Q: Which surface does this minibinder cover on its target, a histidine triad (HIT) protein from Methylococcaceae?

Target: MTTTFQLHPRLKEDCIAIGRFDLCQLLMMNDSQYPWFILVPERADIKEIYQLSKSERHTLTEESSYLAENLATLYEADKMNIAAIGNLVPQLHIHHIVRYQSDKAWPAPVWGRFAAVPYTQQQIIDNIALVQRAVKNIMCTCF

Starting binder: MTLREEVYRRADEIIERNGSPHAPTIRRLFRFEAVHLLRAHELGLMSAEETMRRAMRILGRILEIFDEDDRR

A: Two binder helices lie across a hydrophobic patch formed by the target's L74, Y75 and L130. Around it are the target's acidic E76, D78 and D126, its basic R133, and a loop carrying Y100 to S102. All structures and binding effects here are computed, not measured.

Q: The starting binder is the first reference. What does T25->H + D69->E do?

A: The binder's T25, in helix 2, touches target D126, while D69, in helix 3, forms a salt bridge with target R133. Computed binding goes down. H25 hydrogen-bonds to D126, and the longer E69 still touches R133 but pairs with target K136. Losing the R133 bridge may be the cost, though neither mutation is tested alone.

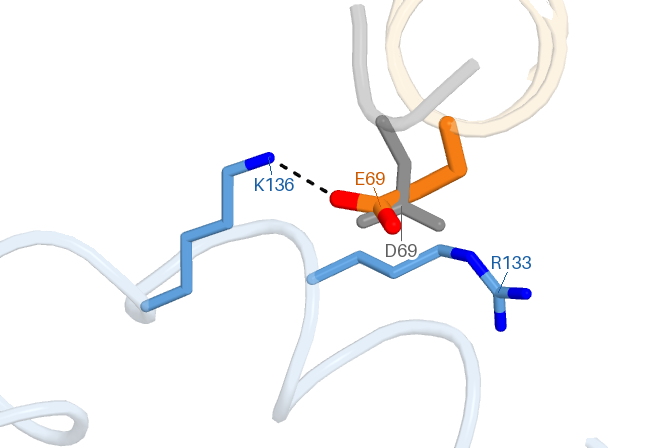
D69->E, with the old side chain gray, the new one orange, and target R133 and K136 blue. These views use one predicted model apiece and draw its polar contacts as dashes; the description keeps to bonds found in a majority of the models.

Q: What about F32->D + A40->L, in helix 2?

A: The binder's F32 rests against target S32, Y119 and Q123, and A40 grazes target S102. The modelled interface deteriorates sharply. D32 hardly reaches Q123, while L40 meets target Q101 and S102, and binder L45 loses Q101. Replacing a packed ring with a short, unpaired acid plausibly contributes.

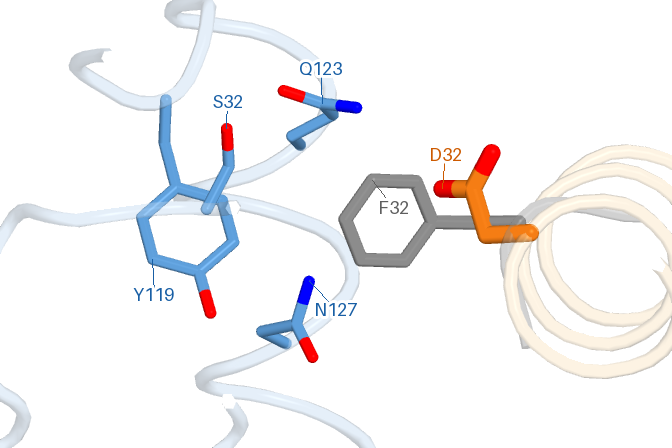
F32->D beside target S32, Y119, Q123 and N127.

Q: How does L45->M + F66->I fare?

A: L45, in a binder loop, touches target Q101 and S102, and F66, in helix 3, covers target A129, L130 and R133. Computed binding goes down. M45 keeps both partners, but I66 packs only against L130, with a backbone hydrogen bond to R133. Binder R54 also loses its salt bridges, so the damage may be spread out.

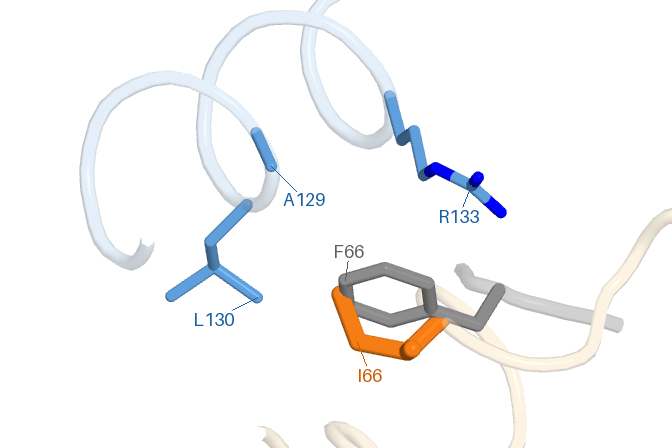
F66->I beside target A129, L130 and R133.

Q: And I65->V + D69->Y, in helix 3?

A: I65 contacts target L130, R133 and A134, and D69 pairs with R133. The modelled interface holds about level, so the reference stays. V65 loses L130, and Y69 lies against R133, its ring perhaps making up for the missing salt bridge.

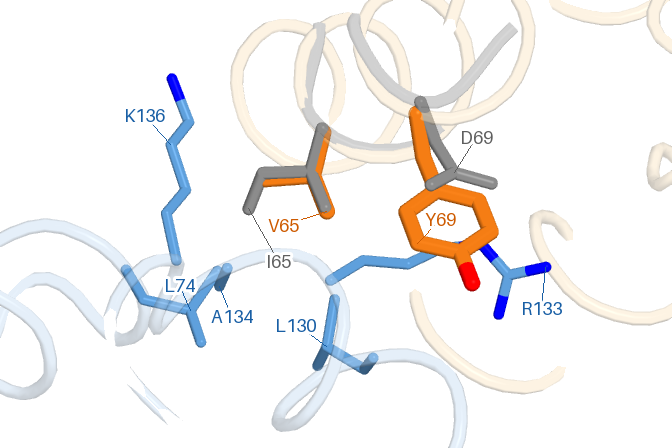
I65->V + D69->Y near target L130, R133 and A134.

Q: What happens with R39->S + F66->L?

A: R39, in helix 2, leans on target S102, and F66 spans target A129, L130 and R133. This pair sends computed binding down. S39 only brushes S102, and L66 retains just R133. Like isoleucine, leucine seems to cover this surface less well than the ring, though S39 may share the blame.

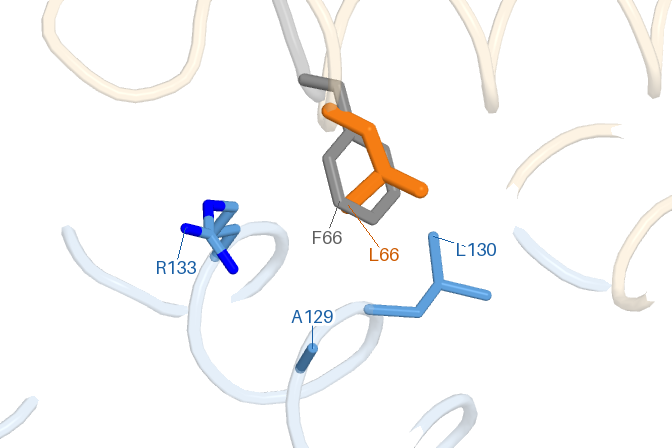
F66->L beside target A129, L130 and R133.

Q: What does the trial of L29->F + R39->K show?

A: L29, in helix 2, touches target D126, N127 and L130, and R39 touches target S102. Computed binding is essentially unchanged. F29 trades D126 for target L74 and Y75, and K39 keeps S102. Binder E33 gains a hydrogen bond to target Y100 while binder I65 loses L130, so gains and losses may cancel.

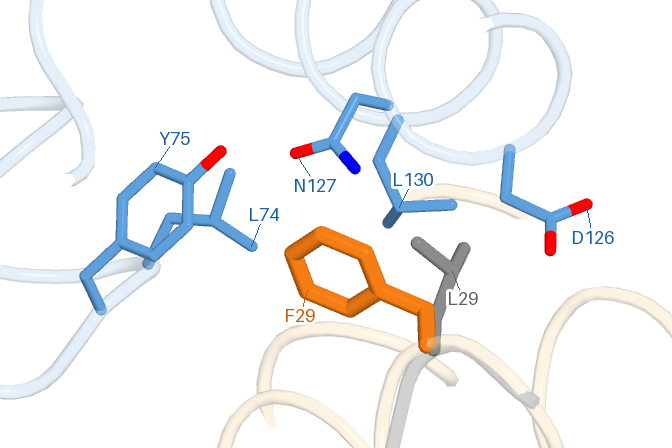
L29->F among target L74, Y75, D126, N127 and L130.

Q: And A40->K + I62->G?

A: A40 skims target S102, and I62, in helix 3, contacts target L130. The modelled interface is about as good as before. G62 has no lasting contact. K40 bridges to target D78 while binder R54 loses its bridges to target E76 and D78, so one positive charge may stand in for another.

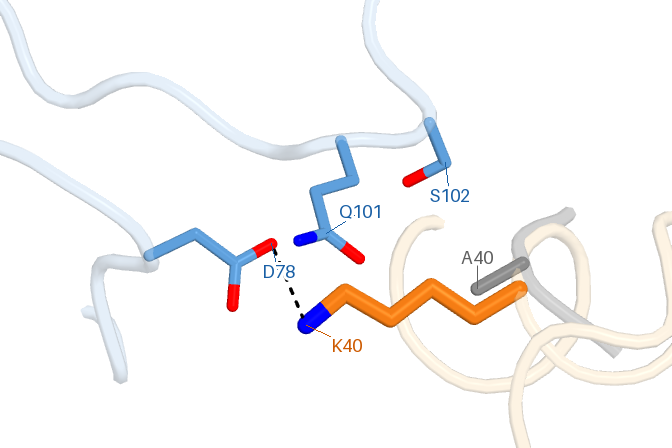
A40->K near target D78, Q101 and S102.

Q: How about L29->I + L43->V, in helix 2?

A: L29 meets target D126, N127 and L130, and L43 meets target S102. Computed binding hardly moves. I29 gives up N127, V43 loses steady contact, and binder I62 and I65 come away from L130. The contacts do not explain why this is tolerated.

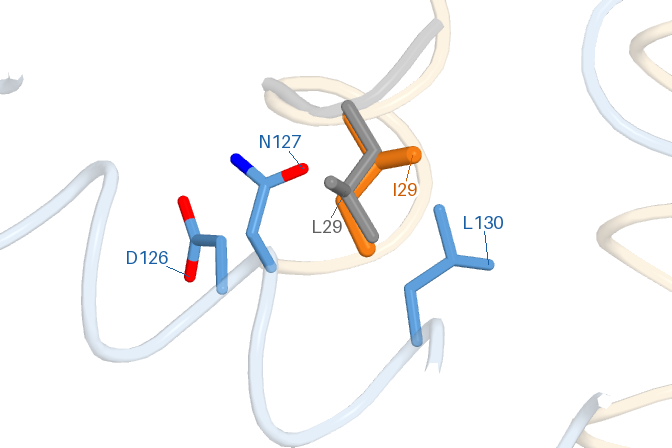
L29->I beside target D126, N127 and L130.

Q: What comes of L43->Q + L45->I?

A: Both leucines touch target S102, and L45 also reaches target Q101. The modelled interface improves, and this becomes the reference. Q43 keeps S102, while I45 keeps only Q101. An amide may suit this polar loop better than leucine, but no added contact explains the gain.

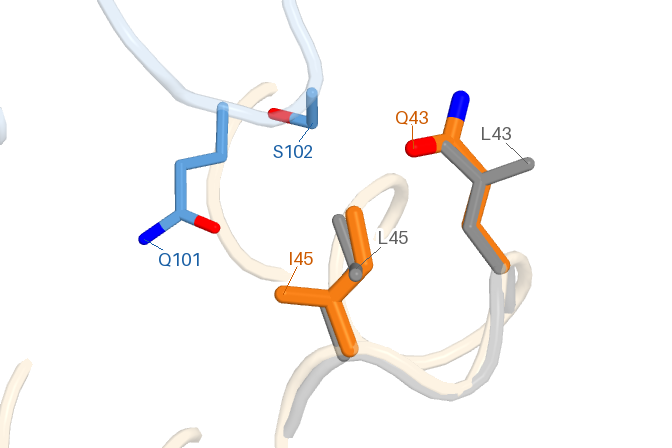
L43->Q + L45->I beside target Q101 and S102.

Q: On that reference, what does E33->K + R71->A do?

A: E33, in helix 2, lies against target Y75, while R71, in helix 3, has no regular partner. Computed binding goes down. K33 touches Y75 and target L130, and A71 stays unengaged. A positive charge may sit poorly on this hydrophobic patch.

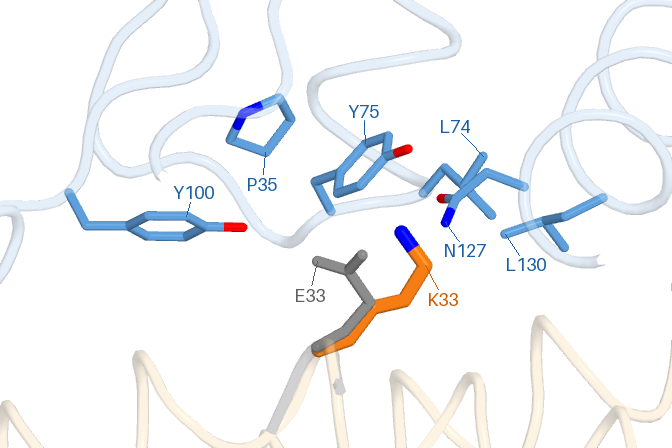
E33->K near target L74, Y75 and L130.

Q: And H36->D + A40->Y, in helix 2?

A: H36 packs against target Y100 and makes a backbone hydrogen bond with target S102, which A40 grazes. The modelled interface deteriorates severely. The binder can no longer be placed reliably, so its new contacts are unknown. Losing the histidine or crowding the loop with tyrosine could be responsible.

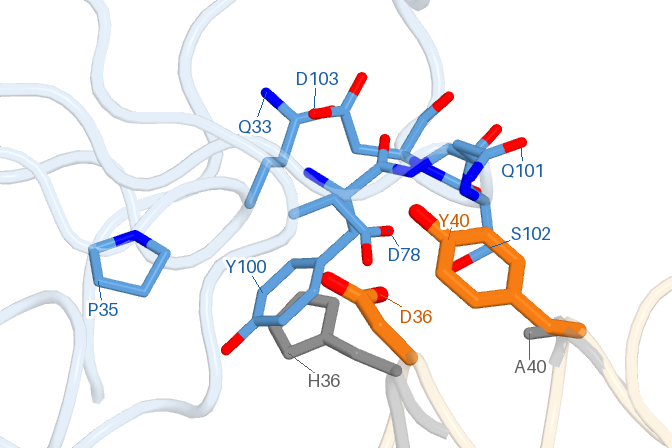
H36->D + A40->Y, overlaid on the reference pose, near target Y100, Q101 and S102.

Q: What about E33->H + F66->D?

A: E33 touches target Y75, and F66 covers target A129, L130 and R133. Computed binding goes down steeply. H33 keeps Y75, adds L130 and hydrogen-bonds to target N127, but D66 holds no contact. Given the earlier losses with position 66 mutated, the missing ring is the likelier cause.

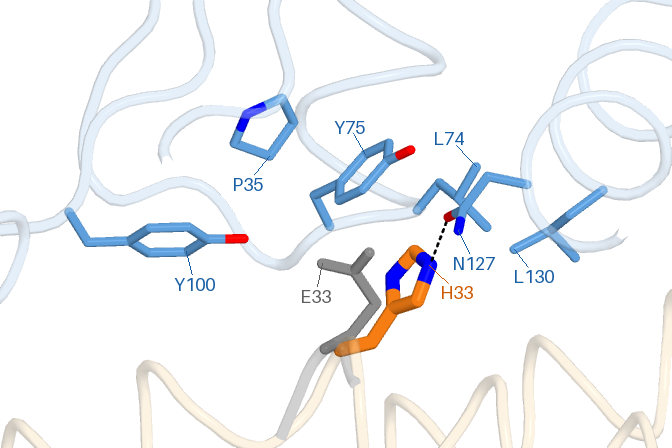
E33->H near target Y75, N127 and L130.

Q: How does H36->L + R54->Q turn out?

A: H36 engages target Y100 and S102. R54, in helix 3, bridges to target E76 and D78 and hydrogen-bonds to the E76 backbone. The modelled interface deteriorates greatly, leaving no trustworthy placement. Two anchors are probably weakened at once, and their shares cannot be separated.

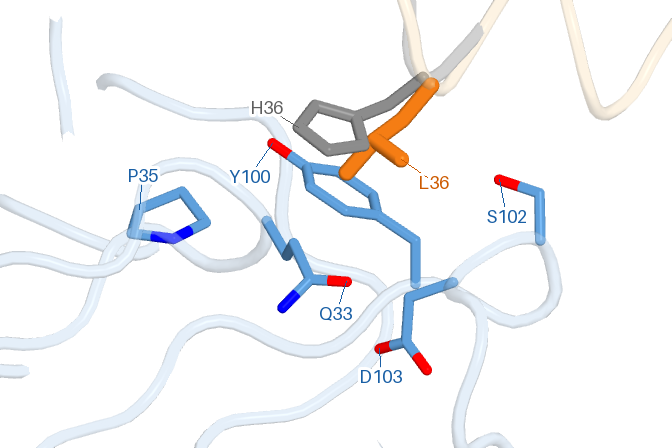
H36->L, overlaid on the reference pose, near target Y100 and S102.

Q: And H22->D + D70->N?

A: H22, in a binder loop, just brushes target R133, and D70, in helix 3, has no stable partner. Computed binding stays about the same. Neither new residue engages the target, so both positions seem peripheral, although binder F66 loses target L130.

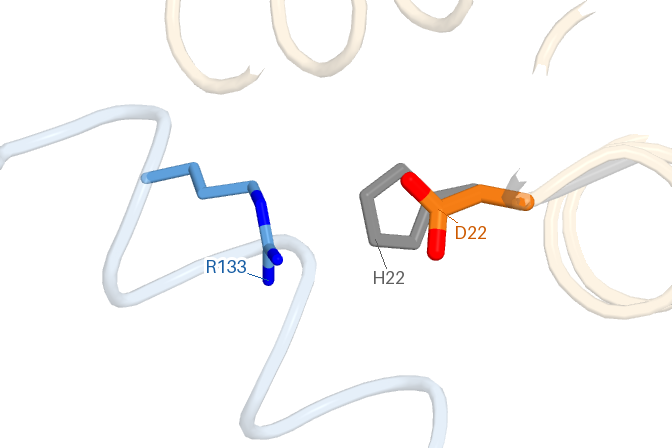
H22->D near target R133.

Q: What follows from R54->V + I58->A, in helix 3?

A: R54 pairs with target E76 and D78, and I58 rests on target Y75 and E76. Computed binding goes down by a wide margin. V54 merely touches E76, and A58 loses contact. Unlike in the A40->K trial, no new charge replaces the lost bridges, which, with the reduced packing, may explain the drop.

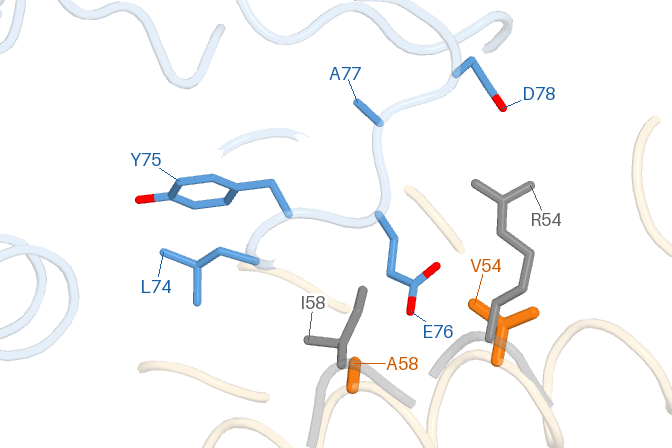
R54->V + I58->A beside target Y75, E76 and D78.

Q: What does F32->Q + E33->M do?

A: The binder's F32 contacts target S32, Y119 and Q123, and E33 contacts target Y75. Computed binding goes up, making this the reference. Q32 hydrogen-bonds to target N127, and M33 spreads over target L74, Y75 and L130. Methionine plausibly suits that patch better than glutamate, lysine or histidine, while glutamine makes a bond that aspartate does not. The credit belongs to the pair.

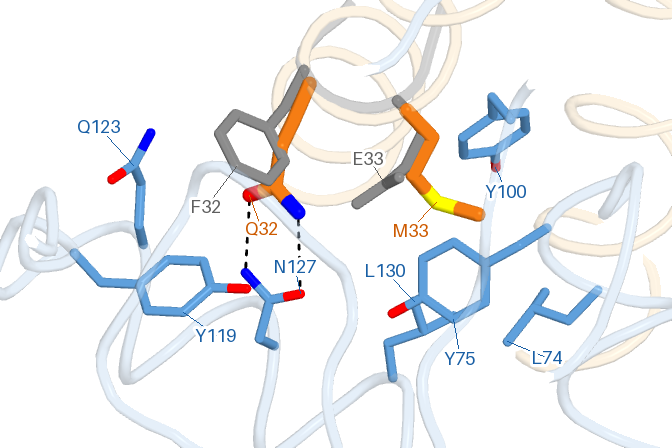
F32->Q + E33->M among target L74, Y75, N127 and L130.

Q: And I65->V + E68->D, in helix 3?

A: Here I65 touches target R133 and A134, and E68 pairs with target K136. The modelled interface is comparable, and the reference stands. V65 adds target L130, and D68 bridges to R133 instead, apparently an even exchange.

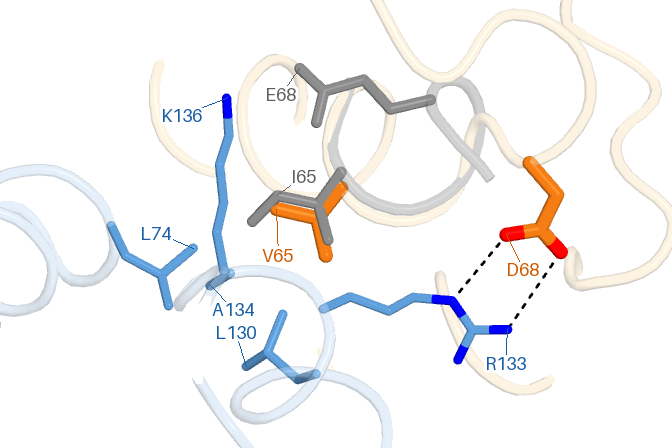
I65->V + E68->D near target L130, R133, A134 and K136.

Q: Which design is best overall?

A: The one carrying F32->Q + E33->M + L43->Q + L45->I. Its interface is confidently modelled, and its computed binding is far above that of the start.

Final binder: MTLREEVYRRADEIIERNGSPHAPTIRRLFRQMAVHLLRAHEQGIMSAEETMRRAMRILGRILEIFDEDDRR

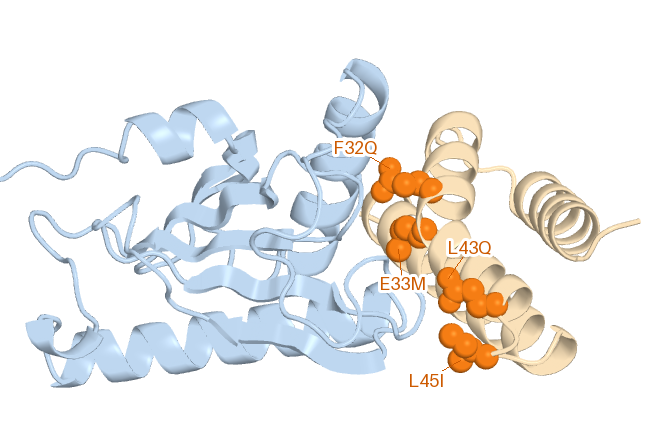
The final complex, with the target pale blue, the binder pale orange and the mutated side chains as orange spheres.

Q: So what does this target want from a binder?

A: The predictions favor hydrophobic side chains at binder positions 29 and 33, over target L74, Y75 and L130, and an aromatic ring at 66, against target L130 and R133. They favor keeping binder H36 at target Y100 and S102, a positive R54 facing target E76 and D78, and a bulky I58 nearby. At the polar edges, they favor the binder's neutral Q32 and Q43, alongside M33 and I45 respectively. Binder positions 22, 62, 65, 68 and 70 look more forgiving.

They disfavor aspartate at binder positions 32, 36 and 66, lysine at 33, and shrinking 54 and 58 together. Since every trial pairs two mutations, each single-position preference remains an inference.